The starting design is a 116-residue nanobody (VHH) modelled against a bacterial DUF6881 domain-containing protein.

Target sequence: MEYIDVLWHHSFPDEPVRLVSELDAERNEVRKLEFFADGHVDFADADQCSGGTWLGQVPCPPLSEINEQHEFTGTTMEAVAFEELWRRFGPA

Starting design: QLQLVESGGGLVQAGGSMRLSCAASGTIIPYSMGWHRQAPGKQRELVAKIYRRSTDYDDSVKGRFTISRDNTKNTVYLQMNSLKVEDTAVYYCAASGNAPSLWDYWGQGTQVTVSS

Computed backbone of the complex, before any changes:
């Protein structure tokens, strides 16, 4: 599993500002969190989702390709950090 | 996979209107969709894009073009009003499968010709 943390720099009121994803070996999203400017967080996994958030249906591009786009800043994150976010903001 | 099929292009007089459609067929709903155009001798340029709730436009088409999306039909539209001769181009539908805006899928294009 790989874990990525992508900041999305924009002025849209209704799009996420941070996207955090768990990726399998083929880079398919397995779990996802979307953070919004007003502080609410939506999630998605294989069984359920909140709000308008859903798992990507194609492999996620490498961080190097994401980072070529000026509106995104993506980094890897540790599995432990992802699990803490998921515990706080994922399904109850 | 995702397949994109454009329709609605053709010949129109300057000042006229035209609506392009892009039907996405396949098992996925794209995160974002957009229209690009390529005029003869020019590079392909982004015209309009749509995310889930937000749209963005090239300055040359603001106020004249409107992009919209129908997720129940997996279709994106480009309503083009007040058309000008400089809008003449091949218009391509494109889509991204994930939140990062990489245009992974492209249609074959539809010709739009604006006559004076």
């Amino acid at each position: 599993m790989e874990y990525i943390d992508v900041l999305w720099h924009h002025s849209f009121p209704d799009e996420p500002v941070r996207l955090v994803s768990e990726l399998d070996a083929e880079r398919n999203e397995v779990r996802k969190l979307e953070f919004f400017a007003d502080g609410h967080v939506d999630f998605a996994d294989a069984d359920q989702c909140s709000g308008g958030t859903w798992l990507g249906q194609v492999p996620c591009p490498p961080l190097s390709e994401i980072n070529e786009q000026h509106e995104f800043t993506g980094t890897t994150m540790e599995a432990v950090a992802f699990e803490e976010l998921w515990r706080r903001f994922g399904p109850a | 996979q995702l397949q994109l099929v454009e329709s609605g292009g053709g010949l129109v007089q300057a000042g006229g209107s035209m609506r392009l459609s892009c039907a996405a067929s396949g098992t996925i709903i794209p995160y974002s969709m957009g229209w690009h155009r390529q005029a003869p001798g020019k590079q392909r340029e982004l015209v309009a894009k749509i995310y889930r709730r937000s749209t963005d436009y090239d300055d040359s088409v603001k106020g004249r073009f409107t992009i919209s999306r129908d997720n129940t039909k997996n279709t994106v539209y480009l309503q083009m009003n007040s058309l000008k001769v400089e809008d003449t181009a091949v218009y391509y539908c494109a889509a991204s499968g994930n939140a990062p805006s990489l245009w992974d899928y492209w249609g074959q294009g539809t010709q739009v010709t604006v006559s004076s």

Residues are numbered sequentially along each chain, not by an antibody scheme. All structures and binding effects described here are computed, and none has been measured in a laboratory.

All three binder loops reach the target. In CDR1, I28 and I29 meet target Q57. In CDR2, Y51 rests on target W8 and F12, R52 forms a salt bridge with target E34, and R53 and S54 engage the acidic target pair D14 and E15. In CDR3, N98 and S101 hydrogen-bond to target V58 and Q69 respectively, while L102 lies against target P61 and E65. Each step modifies the incumbent, the best design so far.

The first step, S101->Q in CDR3, leaves predicted affinity about the same. Both residues hydrogen-bond to target Q69 through their backbone, an interaction that needs no particular side chain. The starting design remains the incumbent.

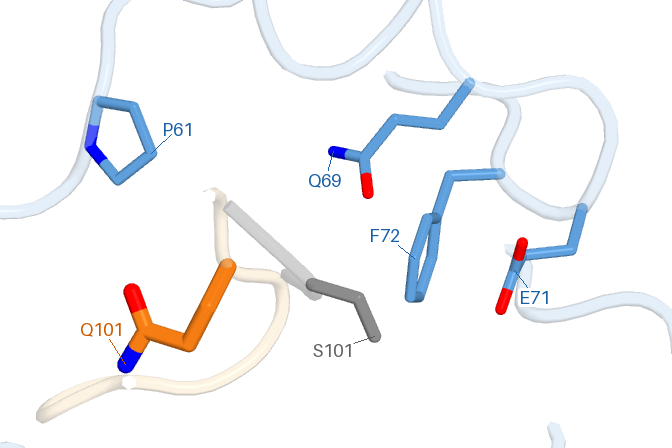
S101->Q near target P61, Q69, E71 and F72, with the old side chain gray, the new one orange and target residues blue. Only one of the repeated predictions is pictured each time, with dashes for its possible hydrogen bonds; the text follows the consensus of the predictions, so the two can differ.

R53->Y in CDR2 gives a better predicted binder. Tyrosine gives up arginine's hydrogen bond to the target D14 backbone, but lies against both D14 and E15 and keeps the backbone bond to E15. Elsewhere, binder S101 gains contact with target F72, and binder S54 loses a hydrogen bond to target E15. A flat ring may suit this loop better than a positive charge, despite the nearby acids. Y53 is carried forward.

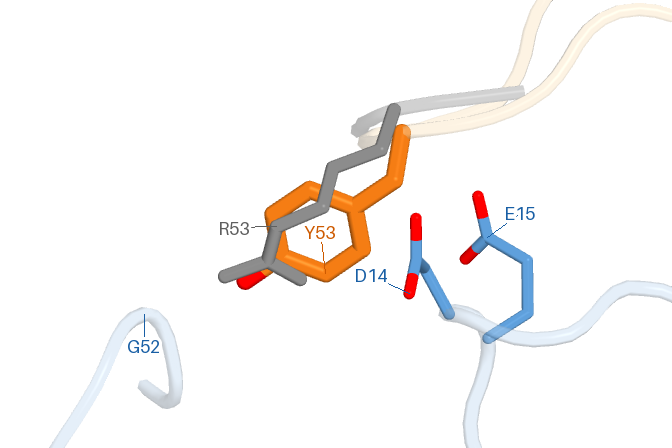
R53->Y beside target D14, E15 and G52.

Y105->L in CDR3 is predicted to be tolerated, with no gain. Tyrosine only grazes target V58, and leucine has no lasting contact. A salt bridge between binder K49 and target E71 also disappears, suggesting that neither interaction contributes much here. Y105 stays.

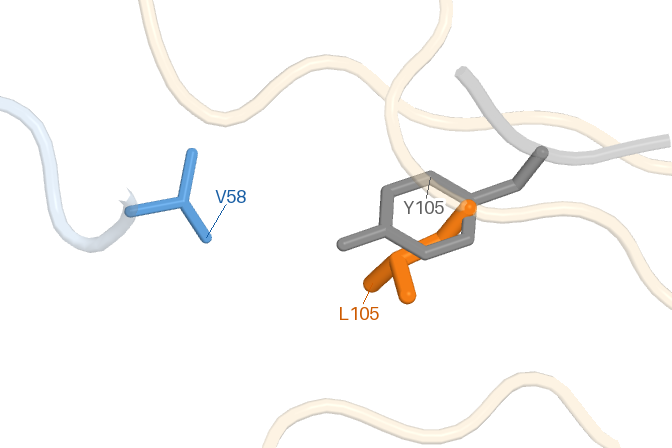
Y105->L with target V58.

Together, Y51->K in CDR2 and S101->A in CDR3 produce a large predicted loss. In the incumbent, Y51 lies against target W8, F12 and E15, while S101 hydrogen-bonds to target E71 and touches F72. The variant cannot be placed reliably, so its contacts are unknown. Lysine is plausibly a poor replacement for a ring on an aromatic patch, but the effects of the two substitutions cannot be separated. Neither is kept.

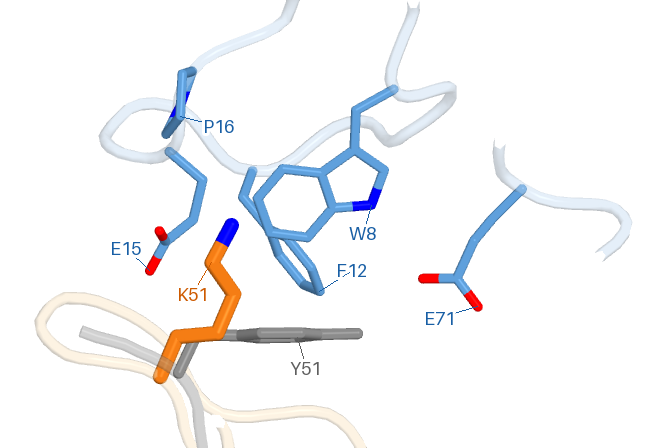
Y51->K overlaid on the earlier pose, with target W8, F12, E15, P16 and E71.

With R52->Y in CDR2, predicted affinity falls sharply. Arginine pairs with target E34, hydrogen-bonds to the target G52 backbone and leans on target W54. Tyrosine cannot form the salt bridge, although the variant's position is too uncertain to establish that as the cause. The incumbent stands.

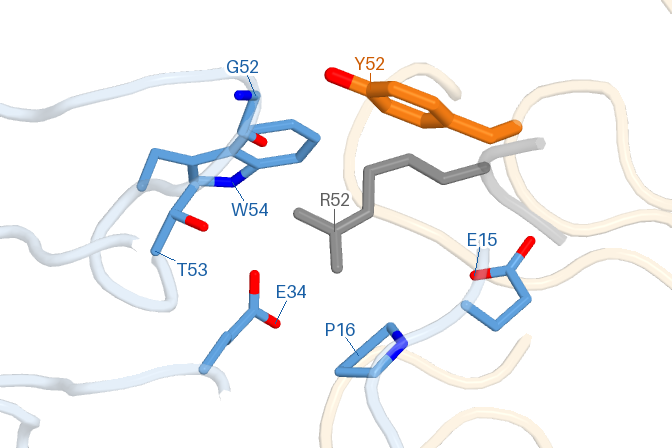
R52->Y overlaid on the earlier pose, with target E15, E34, G52 and W54.

Combining R52->W with P100->L in CDR3 makes little difference to predicted binding. Tryptophan retains contact with target W54 and makes a backbone hydrogen bond to target E15, but the bonds to target E34 and G52 are lost. Where proline touches target W8 and F72, leucine reaches V6, L19, C60, I66 and F72, and its backbone bonds to target Q69. Binder G97 gains a backbone bond to target Q57, while binder K49 and S101 release target E71. Broader hydrophobic packing may offset the lost polar contacts, or each substitution may be nearly neutral. The pair is not adopted.

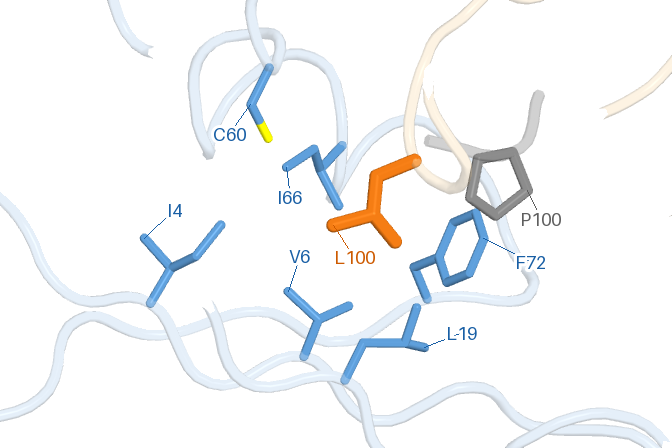
P100->L with the old binder overlaid on the new pose, among target V6, L19, C60, I66 and F72.

P100->S is predicted to be severely damaging. Proline's nonpolar ring sits against target W8 and F72 and also restricts the CDR3 backbone. A small, polar serine probably sacrifices both packing and rigidity, though the variant yields no dependable pose to inspect. The incumbent keeps P100.

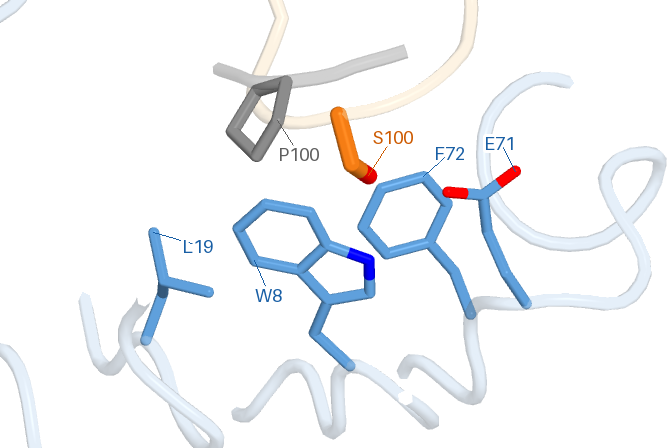
P100->S overlaid on the earlier pose, with target W8, L19, E71 and F72.

A99->I in CDR3 brings a large predicted gain. Alanine has no persistent contact, whereas isoleucine reaches target C60, P61, I66 and F72. The larger, branched side chain appears to bury hydrophobic surface that a methyl group leaves uncovered. Binder Y31, R52 and Y53 also gain packing against target L19, G52 and F36 respectively. The gain comes despite the loss of the bonds to target E71 and of binder S101's contact with target F72. This variant becomes the incumbent.

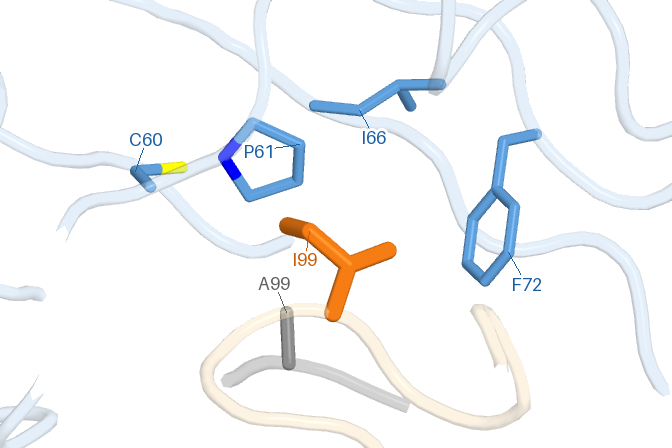
A99->I among target C60, P61, I66 and F72.

Repeated on this incumbent, R52->Y again gives a far poorer predicted binder. Tyrosine settles against target W54, without arginine's salt bridge to target E34 or hydrogen bond to target G52. Binder Y53 loses contact with target F36, while binder S54 regains a hydrogen bond to target E15. Any relief from removing a positive charge near target K32 is apparently insufficient. R52 is retained.

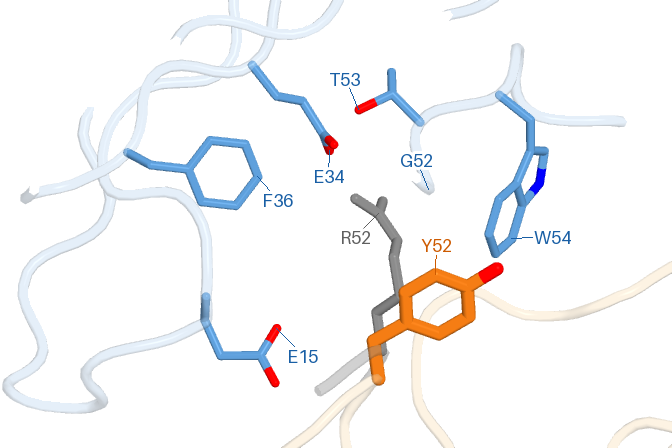
R52->Y with target E15, E34, F36, G52 and W54.

R52->I is predicted to be roughly neutral. Isoleucine only brushes target E15, G52 and W54, and binder S54 again gains its bond to target E15. Because isoleucine also lacks the salt bridge, that loss alone cannot explain the tyrosine result. Arginine's attraction to target E34 may be partly cancelled by repulsion from target K32, while tyrosine may carry a cost of shape that the contacts do not establish. The incumbent is unchanged.

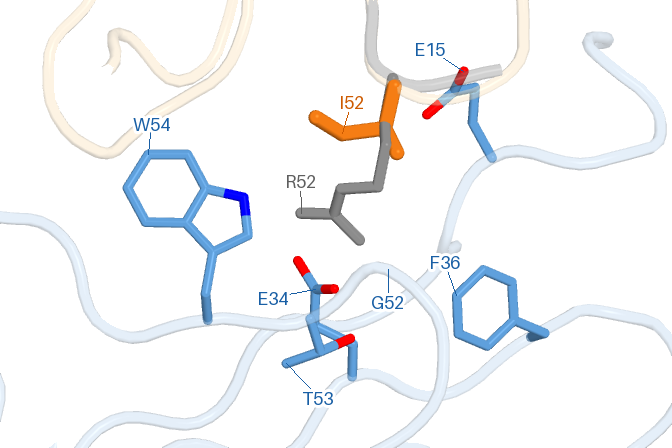
R52->I with target E15, E34, F36, G52 and W54.

The pairing of I29->R in CDR1 with P100->T in CDR3 is predicted to strengthen binding, and the pose shifts. Arginine keeps isoleucine's contact with target W54 but loses the backbone bond to target Q57. Binder P30 now meets target W54 and Q57, binder Y31 moves from target L19 to Q57, and binder I28 leaves target Q57 and V58. Threonine trades proline's contact with target W8 for I66, retains F72 and adds a backbone bond to target Q69. Unlike proline, it has a backbone NH available for bonding, which may help, but neither substitution can be credited alone. Both are carried forward.

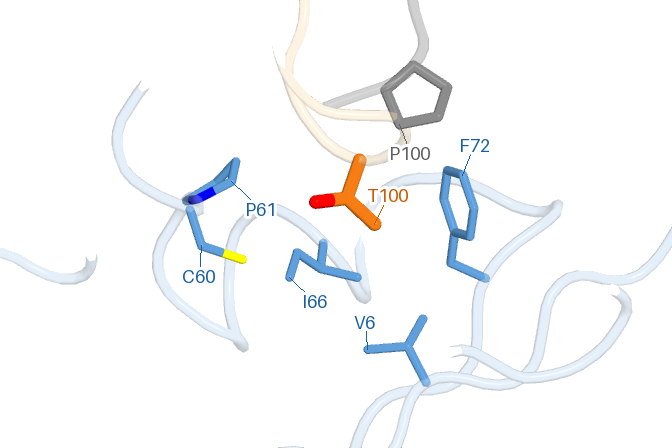
P100->T with the old binder overlaid on the new pose, among target V6, C60, P61, I66 and F72.

After T100->S, predicted affinity drops steeply. Threonine lies against target I66 and F72, and serine keeps its hydroxyl but lacks its methyl group. No reliable placement emerges for the variant. As serine also fares badly in place of proline, the position seems to need nonpolar bulk, which proline, leucine and threonine all supply. T100 stays.

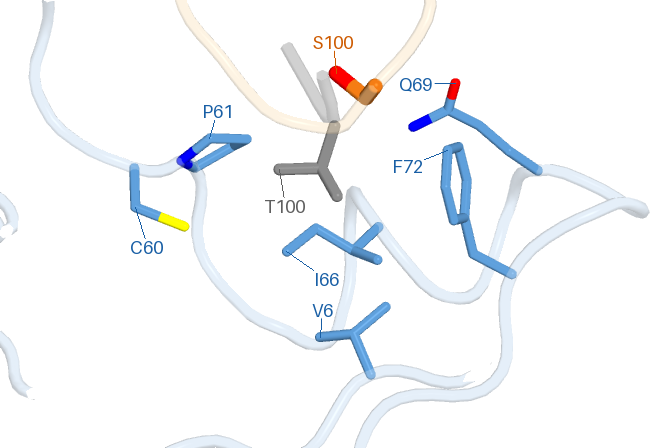
T100->S with target C60, P61, I66, Q69 and F72.

Y51->T is predicted to weaken binding. Threonine touches and hydrogen-bonds to target E15 but no longer reaches target W8 or F12. Its neighbours adjust: binder Y53 gains contact with target P16, F36 and G52, but binder Y53 and S54 lose their backbone bonds to target E15, and S54 leaves target F12. The ring at position 51 probably both covers the aromatic patch and holds CDR2 in register. The substitution is discarded.

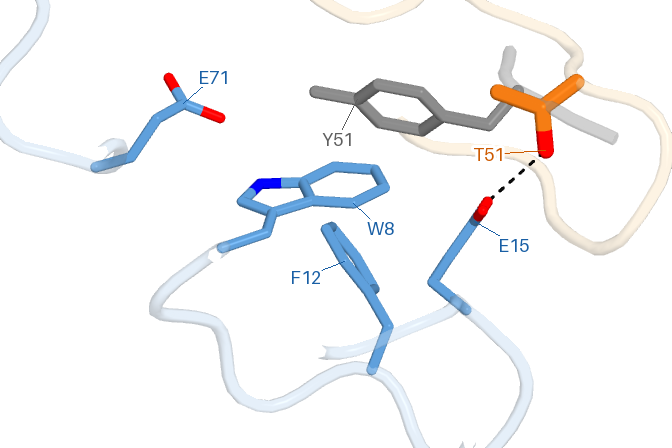
Y51->T beside target W8, F12, E15 and E71.

R29->F makes a poorer predicted binder. Phenylalanine still lies on target W54 and restores the backbone bond to target Q57. Binder I28 returns to target Q57, and binder N98 gains packing against target G56 and V58. However, binder P30 loses target W54 and Q57, and binder Y31 also leaves Q57. That CDR1 arrangement may be worth more than the contacts replacing it. The incumbent keeps R29.

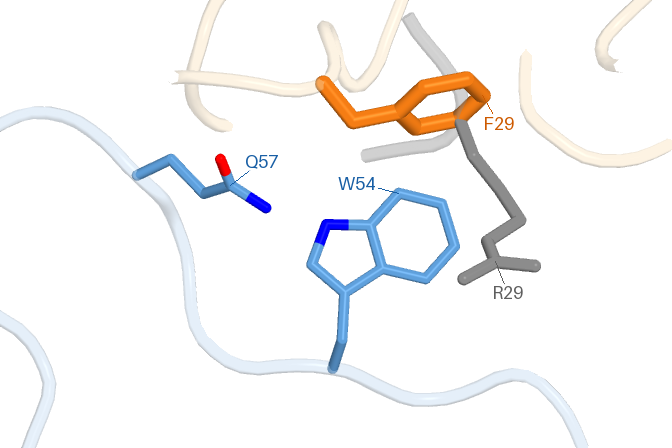
R29->F with the old binder overlaid on the new pose, beside target W54 and Q57.

Applied to the current incumbent, S101->Q is predicted to be highly damaging. Serine now sits against target P61, whereas glutamine finds no stable partner, and binder D56 loses contact with target F12. The same substitution is tolerated in the starting design, so the altered CDR3 may leave less room for a long side chain. The contacts do not fully explain the size of the loss. S101 is retained.

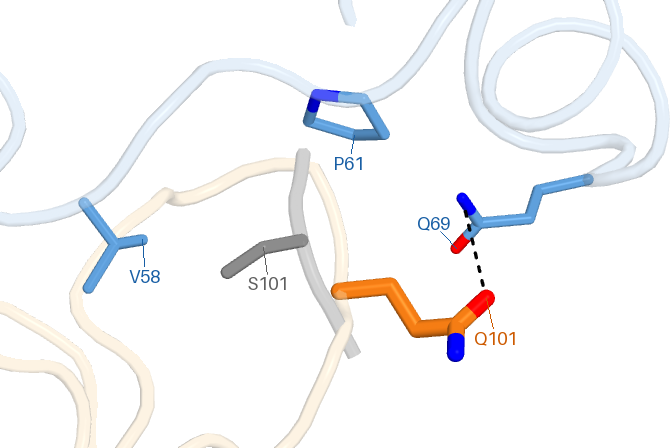
S101->Q near target V58, P61 and Q69.

When R29->Y is combined with G97->Y in CDR3, predicted affinity falls. Binder Y29 only skims target W54, while Y97 preserves glycine's backbone bond to target Q57 and adds contact with V58. Binder I28 regains target Q57, and binder Y31 forms hydrogen bonds to target K32 and the W54 backbone. As with R29->F, the packing of binder P30 and Y31 is lost, which suggests a shared cause, although G97->Y is not tested alone. Neither substitution is kept.

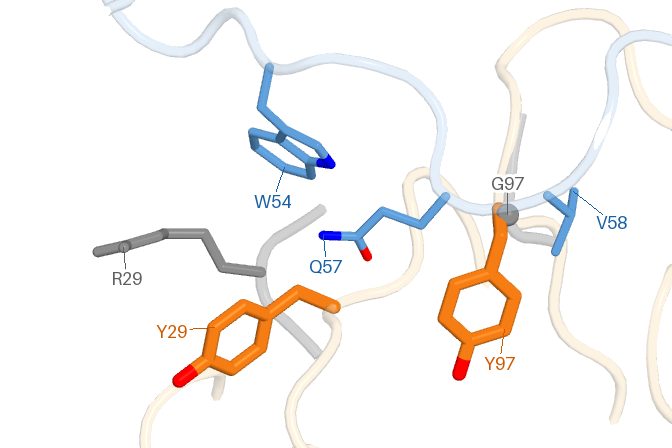
G97->Y and R29->Y with target W54, Q57 and V58.

The best design overall carries I29->R, R53->Y, A99->I and P100->T. It is a far better predicted binder than the starting design, and its interface is modelled with confidence.

Final design: QLQLVESGGGLVQAGGSMRLSCAASGTIRPYSMGWHRQAPGKQRELVAKIYRYSTDYDDSVKGRFTISRDNTKNTVYLQMNSLKVEDTAVYYCAASGNITSLWDYWGQGTQVTVSS

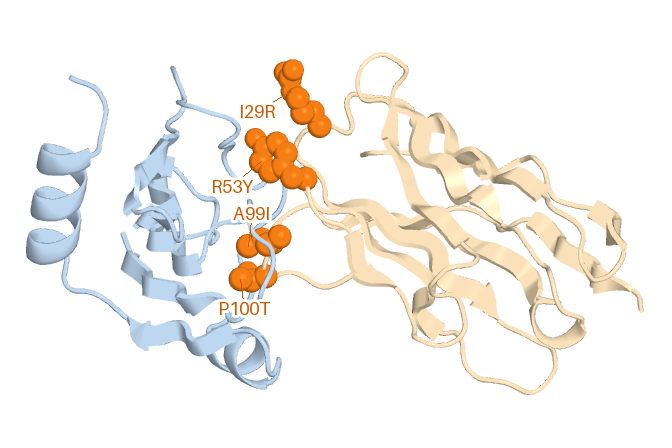
The whole final complex, with the target pale blue, the binder pale orange and side chains that differ from the start as orange spheres.

Against this target, the predictions favor a CDR3 that covers hydrophobic surface. Isoleucine at binder position 99 gives the clearest gain, and in the final pose it lies against target W8 and L19. Position 100 favors some nonpolar bulk against target I66 and F72, as threonine provides, and position 101 favors serine over glutamine beside target P61. Binder G97 and N98 add hydrogen bonds to the backbone of target Q57 and V58.

In CDR2, the predictions favor tyrosine at position 51 over target W8 and F12, tyrosine at 53 against target D14, and intact backbone bonds to target E15. Position 52 accepts arginine or isoleucine, so its salt bridge appears optional. In CDR1, they favor arginine at 29 on target W54, with binder P30 and Y31 against target Q57. The choices predicted to be worth avoiding are serine at 100, tyrosine at 52, loss of the ring at 51, phenylalanine and possibly tyrosine at 29, and glutamine at 101 in the final arrangement of CDR3.